Antibody Fv design against a ribonuclease P protein

Target, the ribonuclease P protein component from Magnetococcales: MQRDASFPRSSRILDGAEFKLVTSSGRKLGGRFFLLFARQVPLERSRLGITVSRKVGNAVVRNRIKRHLREFFRRQRPLLQRGYDWVVIARPQAGGAVAAGLQQDLVKLFAGFVHRD

Starting Fv: VH: QVQLKESGPGLVAPSQSLSITCTVSGFSLSDYGMHWVRQPPGKGLEWLGVIQIDDSTYYNSALMSRVSISKDNSKSQVFLKMKSLQTDDTAMYYCARIFAYDPDEDEDTDYWGQGTSVTVSS VL: QAVVTQESALTTSPGETVTLTCRSSTGDDGYVIDGNWVQEKPDHLFTGLIGGMGDRVPGVPARFSGSLIGDKAALTITGAQTEDEAIYFCALDYGNVWVFGGGTKLTVL

Predicted structure:
């Protein structure tokens, strides 16, 4: 059970067509290390698709960045507005970033989607 | 392979409407959003709008009362309609598959049509 | 109503490095936005250079790179060539609404 259970299949965008729907139709927000696409959906759930370009680095580097993204989303999901499909794409320059920089960028990108009571 | 071709009226009288058809091949309109862009003679580019794969449309705010974009996926066609044309609407009009990232190929996309000339003359 | 500002003209020489910039009138609203970059050559030949990820469109020579310099999007040509003489447009994305800059005429002498 190594897989991050806090990131279950129902929380993931697994279909390529759905992925493209978000990246083609969603609102784009640009960060230093990541792009965020957000598409409002009629469902009361939030799903996350993650892409890390091969240009970011080797498999070790890419897996480190995927792990940061999954951990960030796991921690933030209870605080985020529902009814969005998100796609996060790591930019090539993310490969050289330290963990704190990745975290700051993600916090800034998702700030507008934090749930308000 | 990927081809985009605009077909329009050429000449339009002032106050009349414009219709341009973009016919695409080499890809499906269910997979990509399509943009319309124009360039008046001797001037820069002006983005007109986009129709996304879910049929949502977004327009240049200065033109949104006059511009409409639609498509027919089964015919591989995207349509630009503009009303109340004036002489300053004279331009080359382009459809384009641009500003999109293809996550399957990990690449940005850029394909432009040849453009069609539209002259608005009294 | 966002306005996107570019240098109107720049001159460089073969082998030199030149940087074109692109700035939003509204700032970045707390974000740094890479521009999409498009080259225009005669007659109305448009070629995308830098796409939405801030990376080169396939087939674009490696001398072209996109970046951020402060609050501006930038296109850098490292080792300019005479065939790079063209008009360069940037486009910024304001949530599915794009705005082109006025274009930069690059002269390579």
């Amino acid at each position: 059970m190594q897989r991050d259970a806090s990131f279950p299949r129902s929380s993931r965008i697994l279909d390529g067509a759905e992925f493209k729907l978000v990246t083609s139709s969603g609102r784009k927000l640009g960060g230093r290390f990541f792009l965020l696409f957000a598409r409002q959906v009629p469902l009361e759930r939030s799903r996350l698709g993650i892409t890390v370009s091969r240009k970011v680095g080797n498999a070790v580097v890419r897996n480190r960045i995927k792990r940061h993204l999954r951990e960030f989303f796991r921690r933030q999901r209870p605080l985020l507005q529902r009814g969005y499909d998100w796609v996060v794409i790591a930019r090539p320059q993310a490969g050289g970033a330290v963990a704190a920089g990745l975290q700051q960028d993600l916090v800034k990108l998702f700030a507008g989607f934090v749930h308000r009571d | 392979q990927v081809q985009l071709k605009e077909s329009g009226p050429g000449l339009v009288a002032p106050s009349q409407s414009l219709s341009i058809t973009c016919t695409v091949s080499g890809f499906s309109l269910s997979d990509y959003g399509m943009h319309w862009v124009r360039q008046p003679p001797g001037k820069g580019l002006e983005w007109l709008g986009v129709i996304q794969i879910d049929d949502s449309t977004y327009y240049n705010s200065a033109l949104m009362s006059r511009v409409s974009i639609s498509k027919d996926n089964s015919k591989s066609q995207v349509f630009l309609k503009m009303k109340s044309l004036q002489t300053d609407d004279t331009a080359m009009y382009y459809c384009a598959r641009i500003f999109a990232y293809d996550p399957d190929e990990d690449e940005d996309t850029d394909y432009w049509g040849q453009g069609t000339s539209v002259t608005v003359s009294s | 109503q966002a306005v996107v500002t570019q240098e109107s003209a720049l001159t460089t020489s073969p082998g030199e490095t030149v940087t074109l910039t692109c700035r939003s009138s509204t700032g970045d609203d707390g974000y740094v936005i890479d521009g999409n970059w498009v080259q225009e050559k005669p007659d109305h030949l448009f070629t995308g250079l830098i796409g939405g990820m801030g990376d080169r469109v396939p087939g674009v020579p490696a001398r072209f790179s996109g970046s951020l310099i402060g609050d501006k999007a930038a296109l850098t040509i490292t080792g300019a060539q005479t065939e790079d003489e063209a008009i360069y447009f940037c486009a910024l994305d304001y949530g599915n609404v794009w705005v082109f800059g006025g274009g930069t005429k690059l002269t390579v002498l």

H: and L: mark the binder's heavy and light chains, each numbered sequentially, and residues without a prefix are the target's. The site combined nonpolar side chains (F19, L21, L35, I89) with many basic ones. At the start, H:D104, H:D54, L:D55 and L:D34 formed salt bridges with K20, R39, K55 and R91, respectively, while H:Y101 and L:M53 lay against I89.

All structures and binding effects here came from computation, not measurement. Each candidate was made from, and compared with, the parent, meaning the best design up to that point.

1. The sequence containing L:G95N was predicted to bind the target more tightly. In CDR-L3, the asparagine only grazed R27, as the glycine had, so the contacts did not explain the gain. This candidate became the parent.

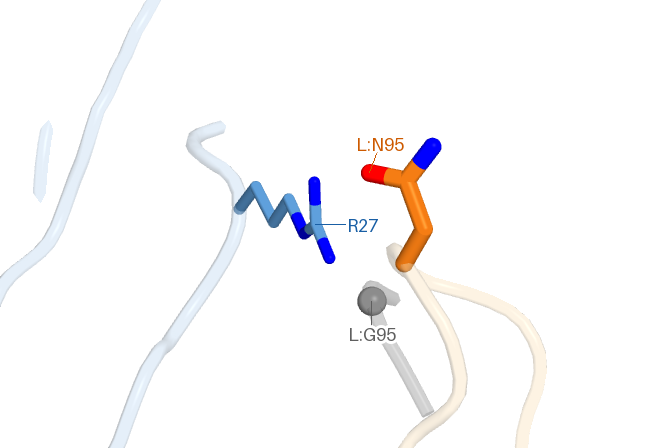
L:G95N beside R27, with the old residue in gray, the new one in orange and the target in blue. Only one of the repeated predictions is pictured each time, with dashes for its possible hydrogen bonds; some don't hold up in repeat predictions, and the text doesn't count them.

2. Against the target, the L:G52K/L:D93T variant was predicted to perform far worse than the parent. L:G52 (CDR-L2) and L:D93 (CDR-L3) had both lain just within reach of K28, and the variant could not be placed reliably on the target. Adding a long cation and removing an acid beside a lysine may have caused crowding or repulsion. The parent stayed.

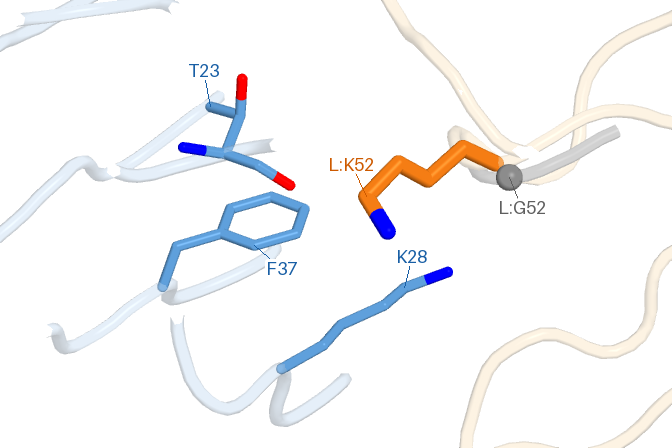
L:G52K with T23, K28 and F37.

3. Following H:D31Y/H:D104W/L:Y31E/L:M53Y, modelled binding was reduced. In CDR-H3, H:W104 touched G16 but gave up the salt bridge to K20, and in CDR-L1, L:E31 lost the tyrosine's contact with L29. H:Y31 reached A17, and L:Y53 kept L35 while trading I89 for F37. The new aromatic contacts apparently did not cover the losses, though no one replacement could be blamed. None was kept.

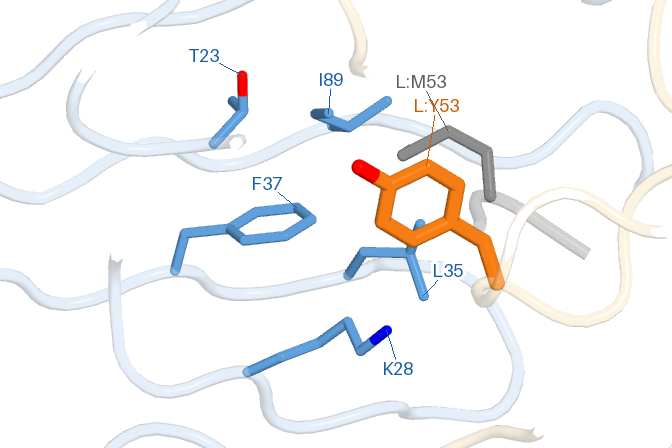
L:M53Y among T23, K28, L35, F37 and I89.

4. Edited by L:I33V/L:N96H, the binder was expected to bind more strongly. The CDR-L3 histidine kept the asparagine's hydrogen bond to the S25 backbone and added one to that of G26, while neither residue at L:33 made lasting contact. Elsewhere, H:D54 bonded to S25 and L:V32 met G31. Better backbone pairing was a plausible contributor, and both replacements were carried forward.

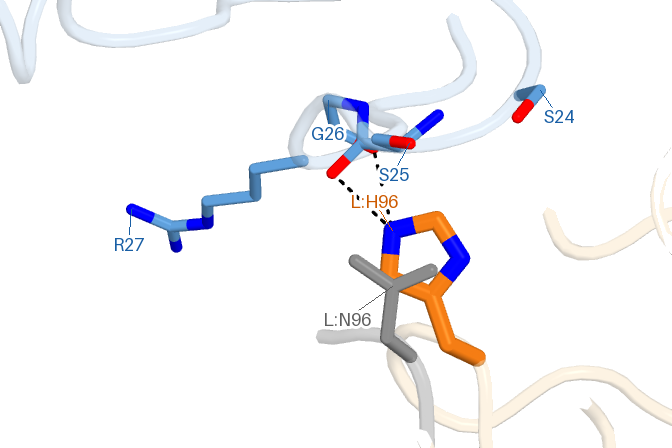
L:N96H alongside S24, S25, G26 and R27.

5. The sequence containing L:D34N/L:H96N was computed to bind more loosely. At L:34 in CDR-L1, the salt bridge with R91 became a hydrogen bond, and L:N96 held the backbone of G26 but not S25. L:V32 also let go of G30 and G31. Either the lost charge or the reduced backbone pairing could have mattered. The parent was retained.

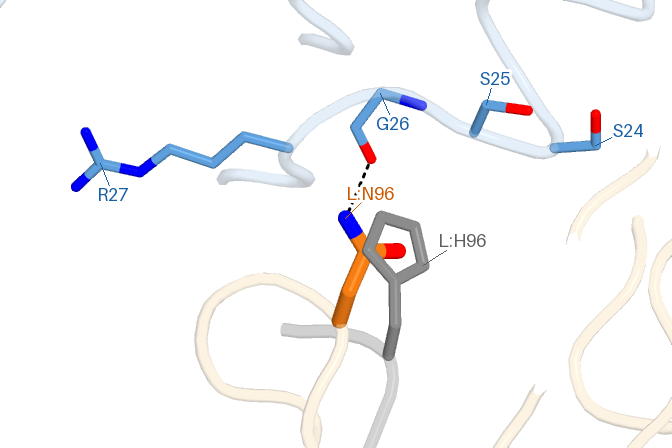
L:H96N alongside S24, S25, G26 and R27.

6. The H:P103D/L:G52M/L:M53Q/L:N95G variant performed far worse than the parent in the prediction. The polar L:Q53 lost the methionine's close fit against L35 and I89, although H:D103 still met F19. L:M52 and L:G95 only brushed K28. The binder shifted, and H:D106 left S53 and R54. Lost nonpolar contact and the reversal of candidate 1 may both have contributed, and the set was dropped.

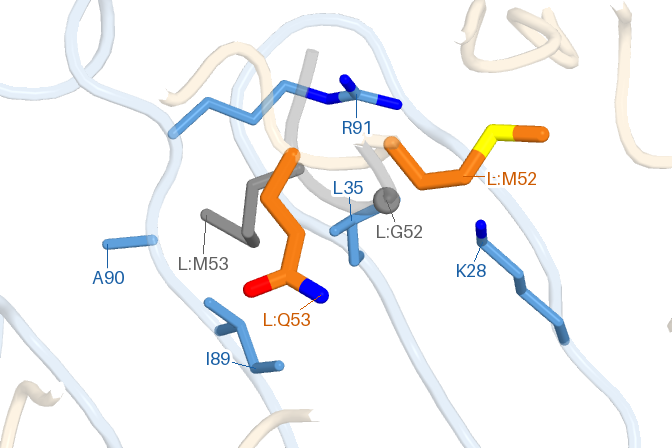
L:M53Q and L:G52M with K28, L35, I89, A90 and R91.

7. Following H:D31Y/L:G30S/L:D93L/L:H96L, predicted binding was greatly reduced. L:L96, whose side chain cannot form hydrogen bonds, lost S25 and G26, and L:S30 lost the glycine's backbone bond to K108. H:Y31 and L:L93 remained marginal to K20 and K28, respectively, and the binder moved. Leucines probably suited this polar stretch poorly, but their effect was not isolated. The parent stayed.

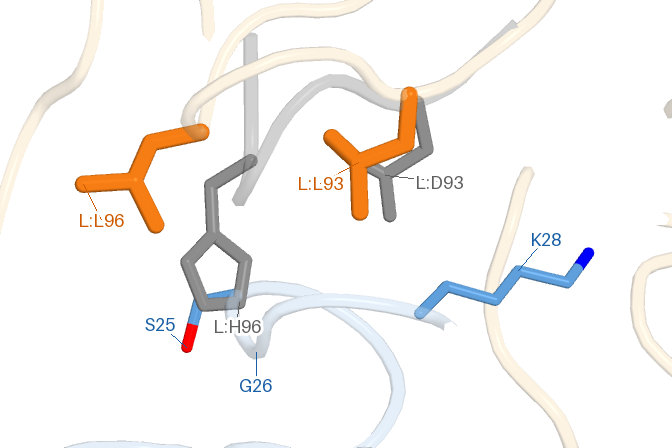
L:H96L and L:D93L with S25, G26 and K28, the old binder superimposed on the new pose.

8. With L:D55L/L:H96N, the binder was expected to bind about as strongly as before. In CDR-L2, L:L55 exchanged the K55 salt bridge for contact with P92, while L:N96 bonded to the backbone of S25 but not G26. H:D106 took over the pairing with K55, which may have offset the losses. Neither replacement was adopted.

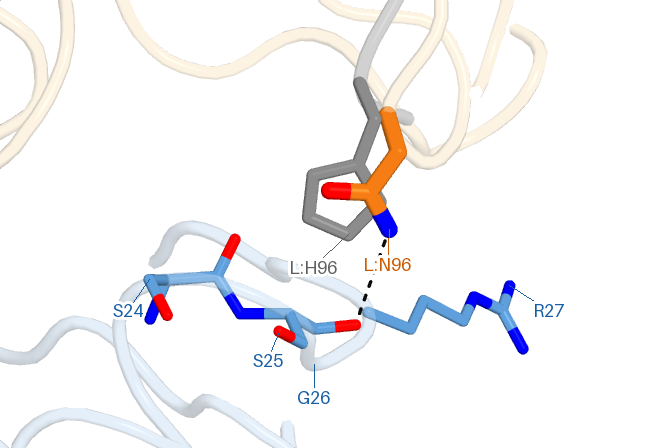
L:H96N with the target segment from S24 to R27.

9. The sequence containing L:Y31V bound with essentially unchanged predicted tightness. The tyrosine had rested on L29 and L109, whereas valine found no stable partner, and its CDR-L1 neighbours lost their bonds to K108 and G30. These contacts seemed to add little in this parent, which was retained.

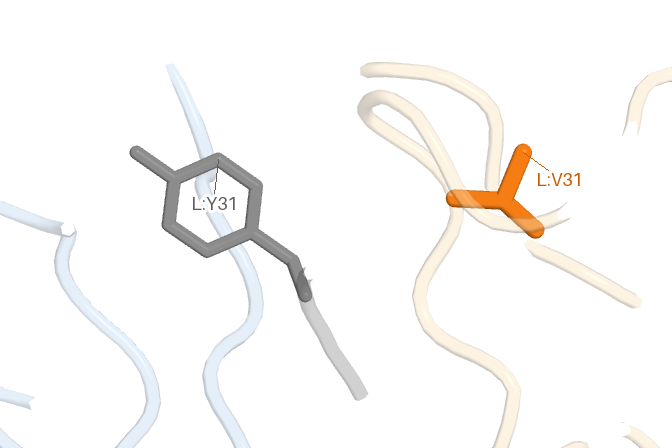
L:Y31V, with the old binder superimposed on the new pose and no target residue near enough to draw.

10. Against the target, the H:Q52N/H:P103M variant was predicted to perform better than the parent. The CDR-H3 proline had touched only F19, but methionine extended across L14, D15, G16 and F19. In CDR-H2, H:N52 traded hydrogen bonds with S24 for contact with S25. The binder repositioned, bringing H:A100 onto K20 and bonding the H:Y101 backbone to T23. The long, flexible methionine plausibly filled this surface better, although the replacements were not tested apart. The pair entered the parent.

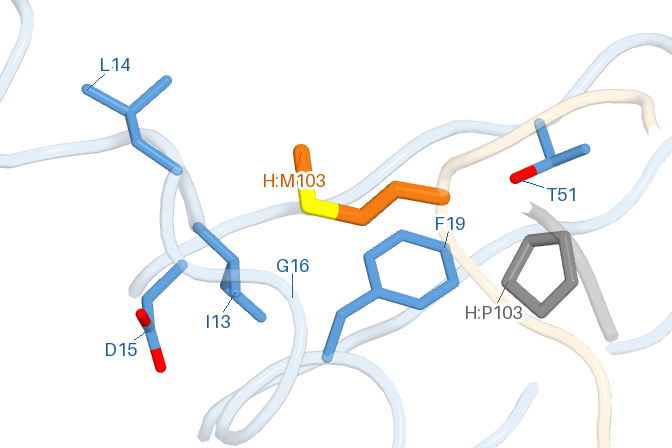
H:P103M with I13, L14, D15, G16, F19 and T51, the old binder superimposed on the new pose.

11. Following H:Y101W/H:E105K, computed binding was sharply reduced. The CDR-H3 tyrosine had fitted against T23, L35, F37 and I89, whereas tryptophan met only T51 and I89 and lost the backbone bond to T23. H:K105 left S53 and bonded to R54 through its backbone. An oversized ring, a positive charge beside an arginine, or both could have been responsible. The candidate was discarded.

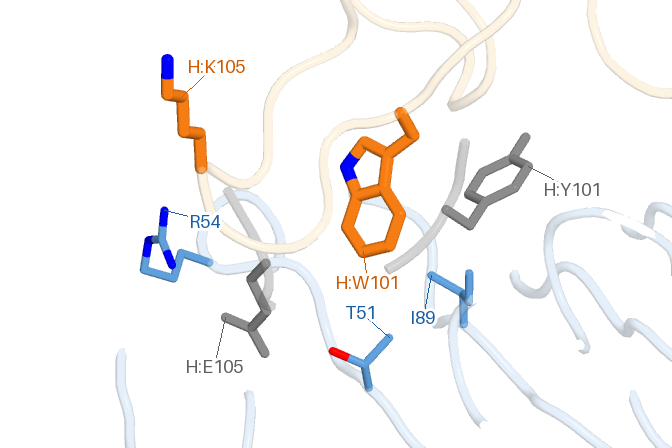
H:Y101W and H:E105K with T51, R54 and I89, the old binder superimposed on the new pose.

12. Edited by L:V32P, the binder was expected to bind about as strongly as the parent. The CDR-L1 valine had only skimmed G30 and R91, while proline made a backbone hydrogen bond to R91. L:Y31 settled on G31 and R32, and L:V33 on F37. The added contacts brought no clear benefit, and the parent stayed.

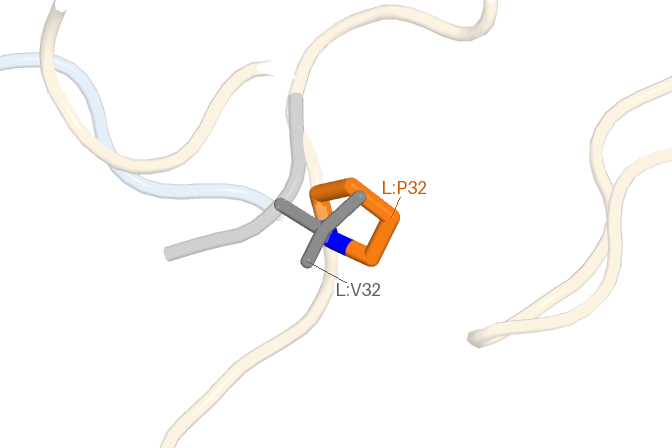
L:V32P, with no target residue near enough to draw.

13. The sequence containing L:V33E was predicted to bind more loosely. In this parent, the CDR-L1 valine lay against K28 and L35, with its backbone bonded to R91. Glutamate kept none of this. Despite the basic residues nearby, a carboxylate was probably too costly to bury against L35. Valine was retained.

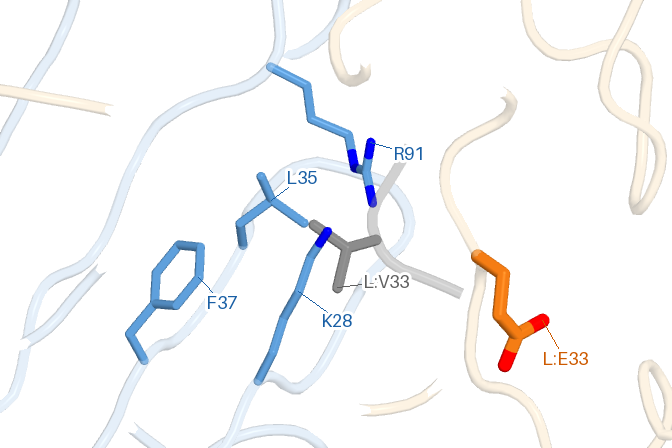
L:V33E among K28, L35, F37 and R91.

14. The H:G33S/H:D102G/L:V32P/L:D93E variant performed better than the parent as modelled. L:E93 preserved the salt bridge with K28 and, being longer, also lay against that lysine. L:P32 again bonded to R91, H:S33 and H:G102 made only glancing contacts, and H:E105 gained a bond to the R54 backbone. Since L:V32P alone had been neutral, the gain presumably involved the other replacements. All four were carried forward.

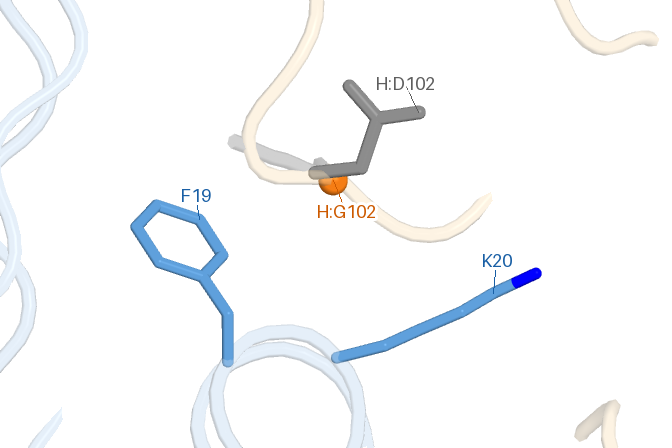
H:D102G near F19 and K20.

15. Following H:I53H/L:G30Y/L:Y31N/L:H96W, predicted binding fell steeply. In the parent, H:I53 had covered L21 and S24, L:Y31 had run along G30 to R32, and L:H96 had engaged S25, G26 and K28. No dependable complex emerged for the variant, so the cause could not be traced, though added bulk at L:30 and L:96 was one possibility. Nothing was kept.

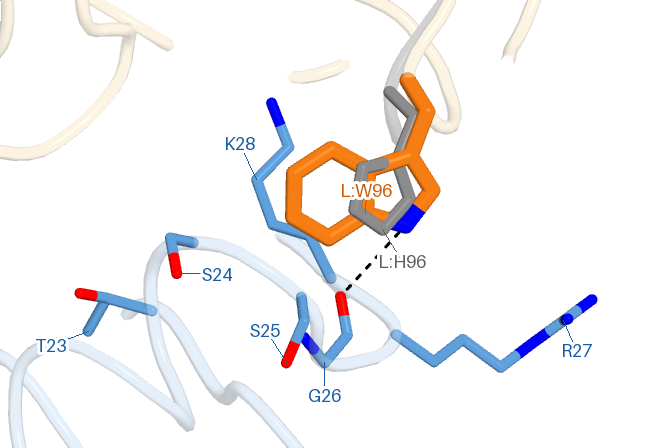
L:H96W with the target segment from T23 to K28.

16. With H:Y32S/L:G54D, the binder was expected to bind roughly as strongly as before. In CDR-L2, L:D54 turned a faint contact with K55 into a salt bridge and a backbone bond, while H:S32, like the tyrosine, hardly reached K20. L:M53 came away from R91 and P92, and H:A100 from K20, perhaps cancelling the gain. The parent stayed.

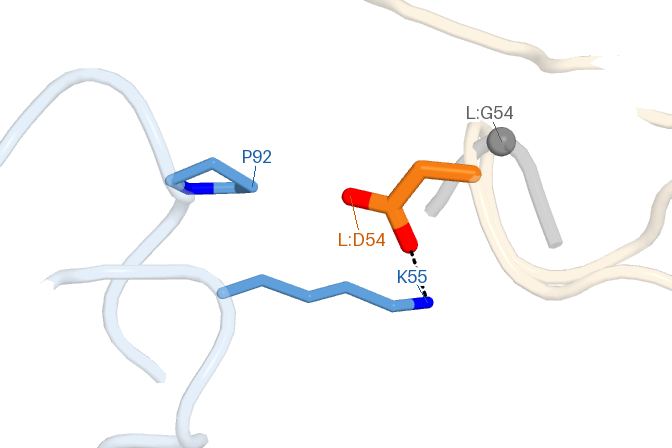
L:G54D beside K55 and P92.

17. The sequence containing H:S33N/L:V33I was computed to bind with much the same tightness. In CDR-H1, H:N33 bonded to the backbone of S24, a residue the serine had only grazed. L:I33 added L29 to the valine's contacts with K28, L35 and F37. These conservative replacements appeared to be tolerated but were not adopted.

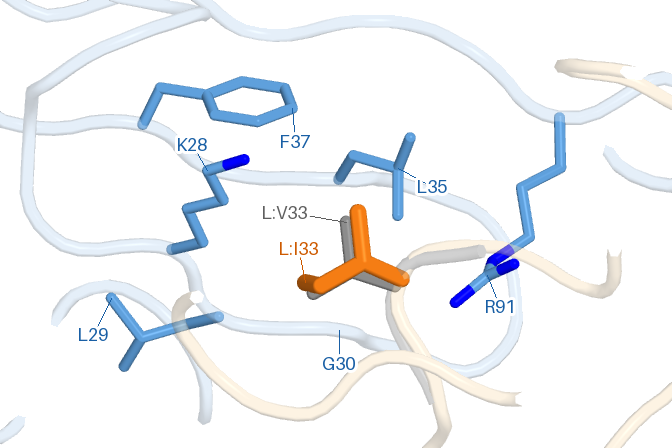
L:V33I among K28, L29, G30, L35, F37 and R91.

Candidate 14 was the best design overall, with a confidently modelled interface and far better predicted binding than the start. It carried H:G33S/H:Q52N/H:D102G/H:P103M and L:V32P/L:I33V/L:D93E/L:G95N/L:N96H.

Final Fv: VH: QVQLKESGPGLVAPSQSLSITCTVSGFSLSDYSMHWVRQPPGKGLEWLGVINIDDSTYYNSALMSRVSISKDNSKSQVFLKMKSLQTDDTAMYYCARIFAYGMDEDEDTDYWGQGTSVTVSS VL: QAVVTQESALTTSPGETVTLTCRSSTGDDGYPVDGNWVQEKPDHLFTGLIGGMGDRVPGVPARFSGSLIGDKAALTITGAQTEDEAIYFCALEYNHVWVFGGGTKLTVL

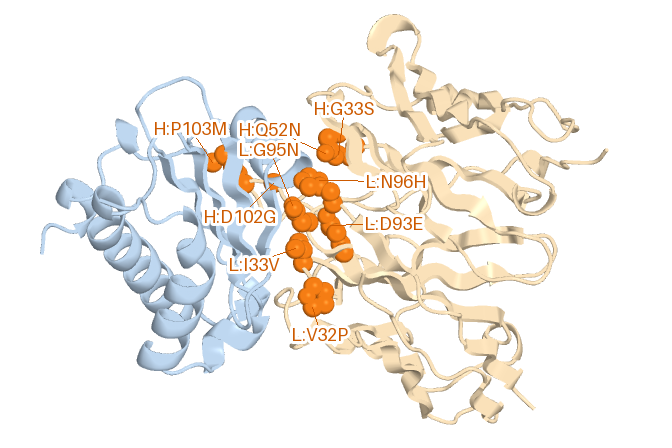
The final complex, with the target in pale blue, the binder in pale orange and side chains that differ from the start as orange spheres.

The predictions favored well-sized side chains on the target's nonpolar surface: tyrosine at H:101 against L35, F37 and I89, valine or isoleucine at L:33 against L35 and F37, methionine at H:103 by L14 and F19, and isoleucine at H:53 on L21. Along the backbone from S25 to K28, they favored hydrogen-bonding side chains, namely asparagine at L:95 and histidine at L:96. Acids met the basic residues, with L:E93 at K28, H:D54 at R39, H:E105 at R54 and L:D55 at K55, although a further acid near K55 brought no net gain. Only L:G95N was shown to improve the prediction alone, and the other gains came in combinations.

The clearest thing to avoid was an acid at L:33. On the weaker evidence of combined replacements, the predictions also disfavored tryptophan at H:101, leucine or tryptophan at L:96, long side chains at L:52, and loss of the acids at L:34, L:93, H:104 or H:105.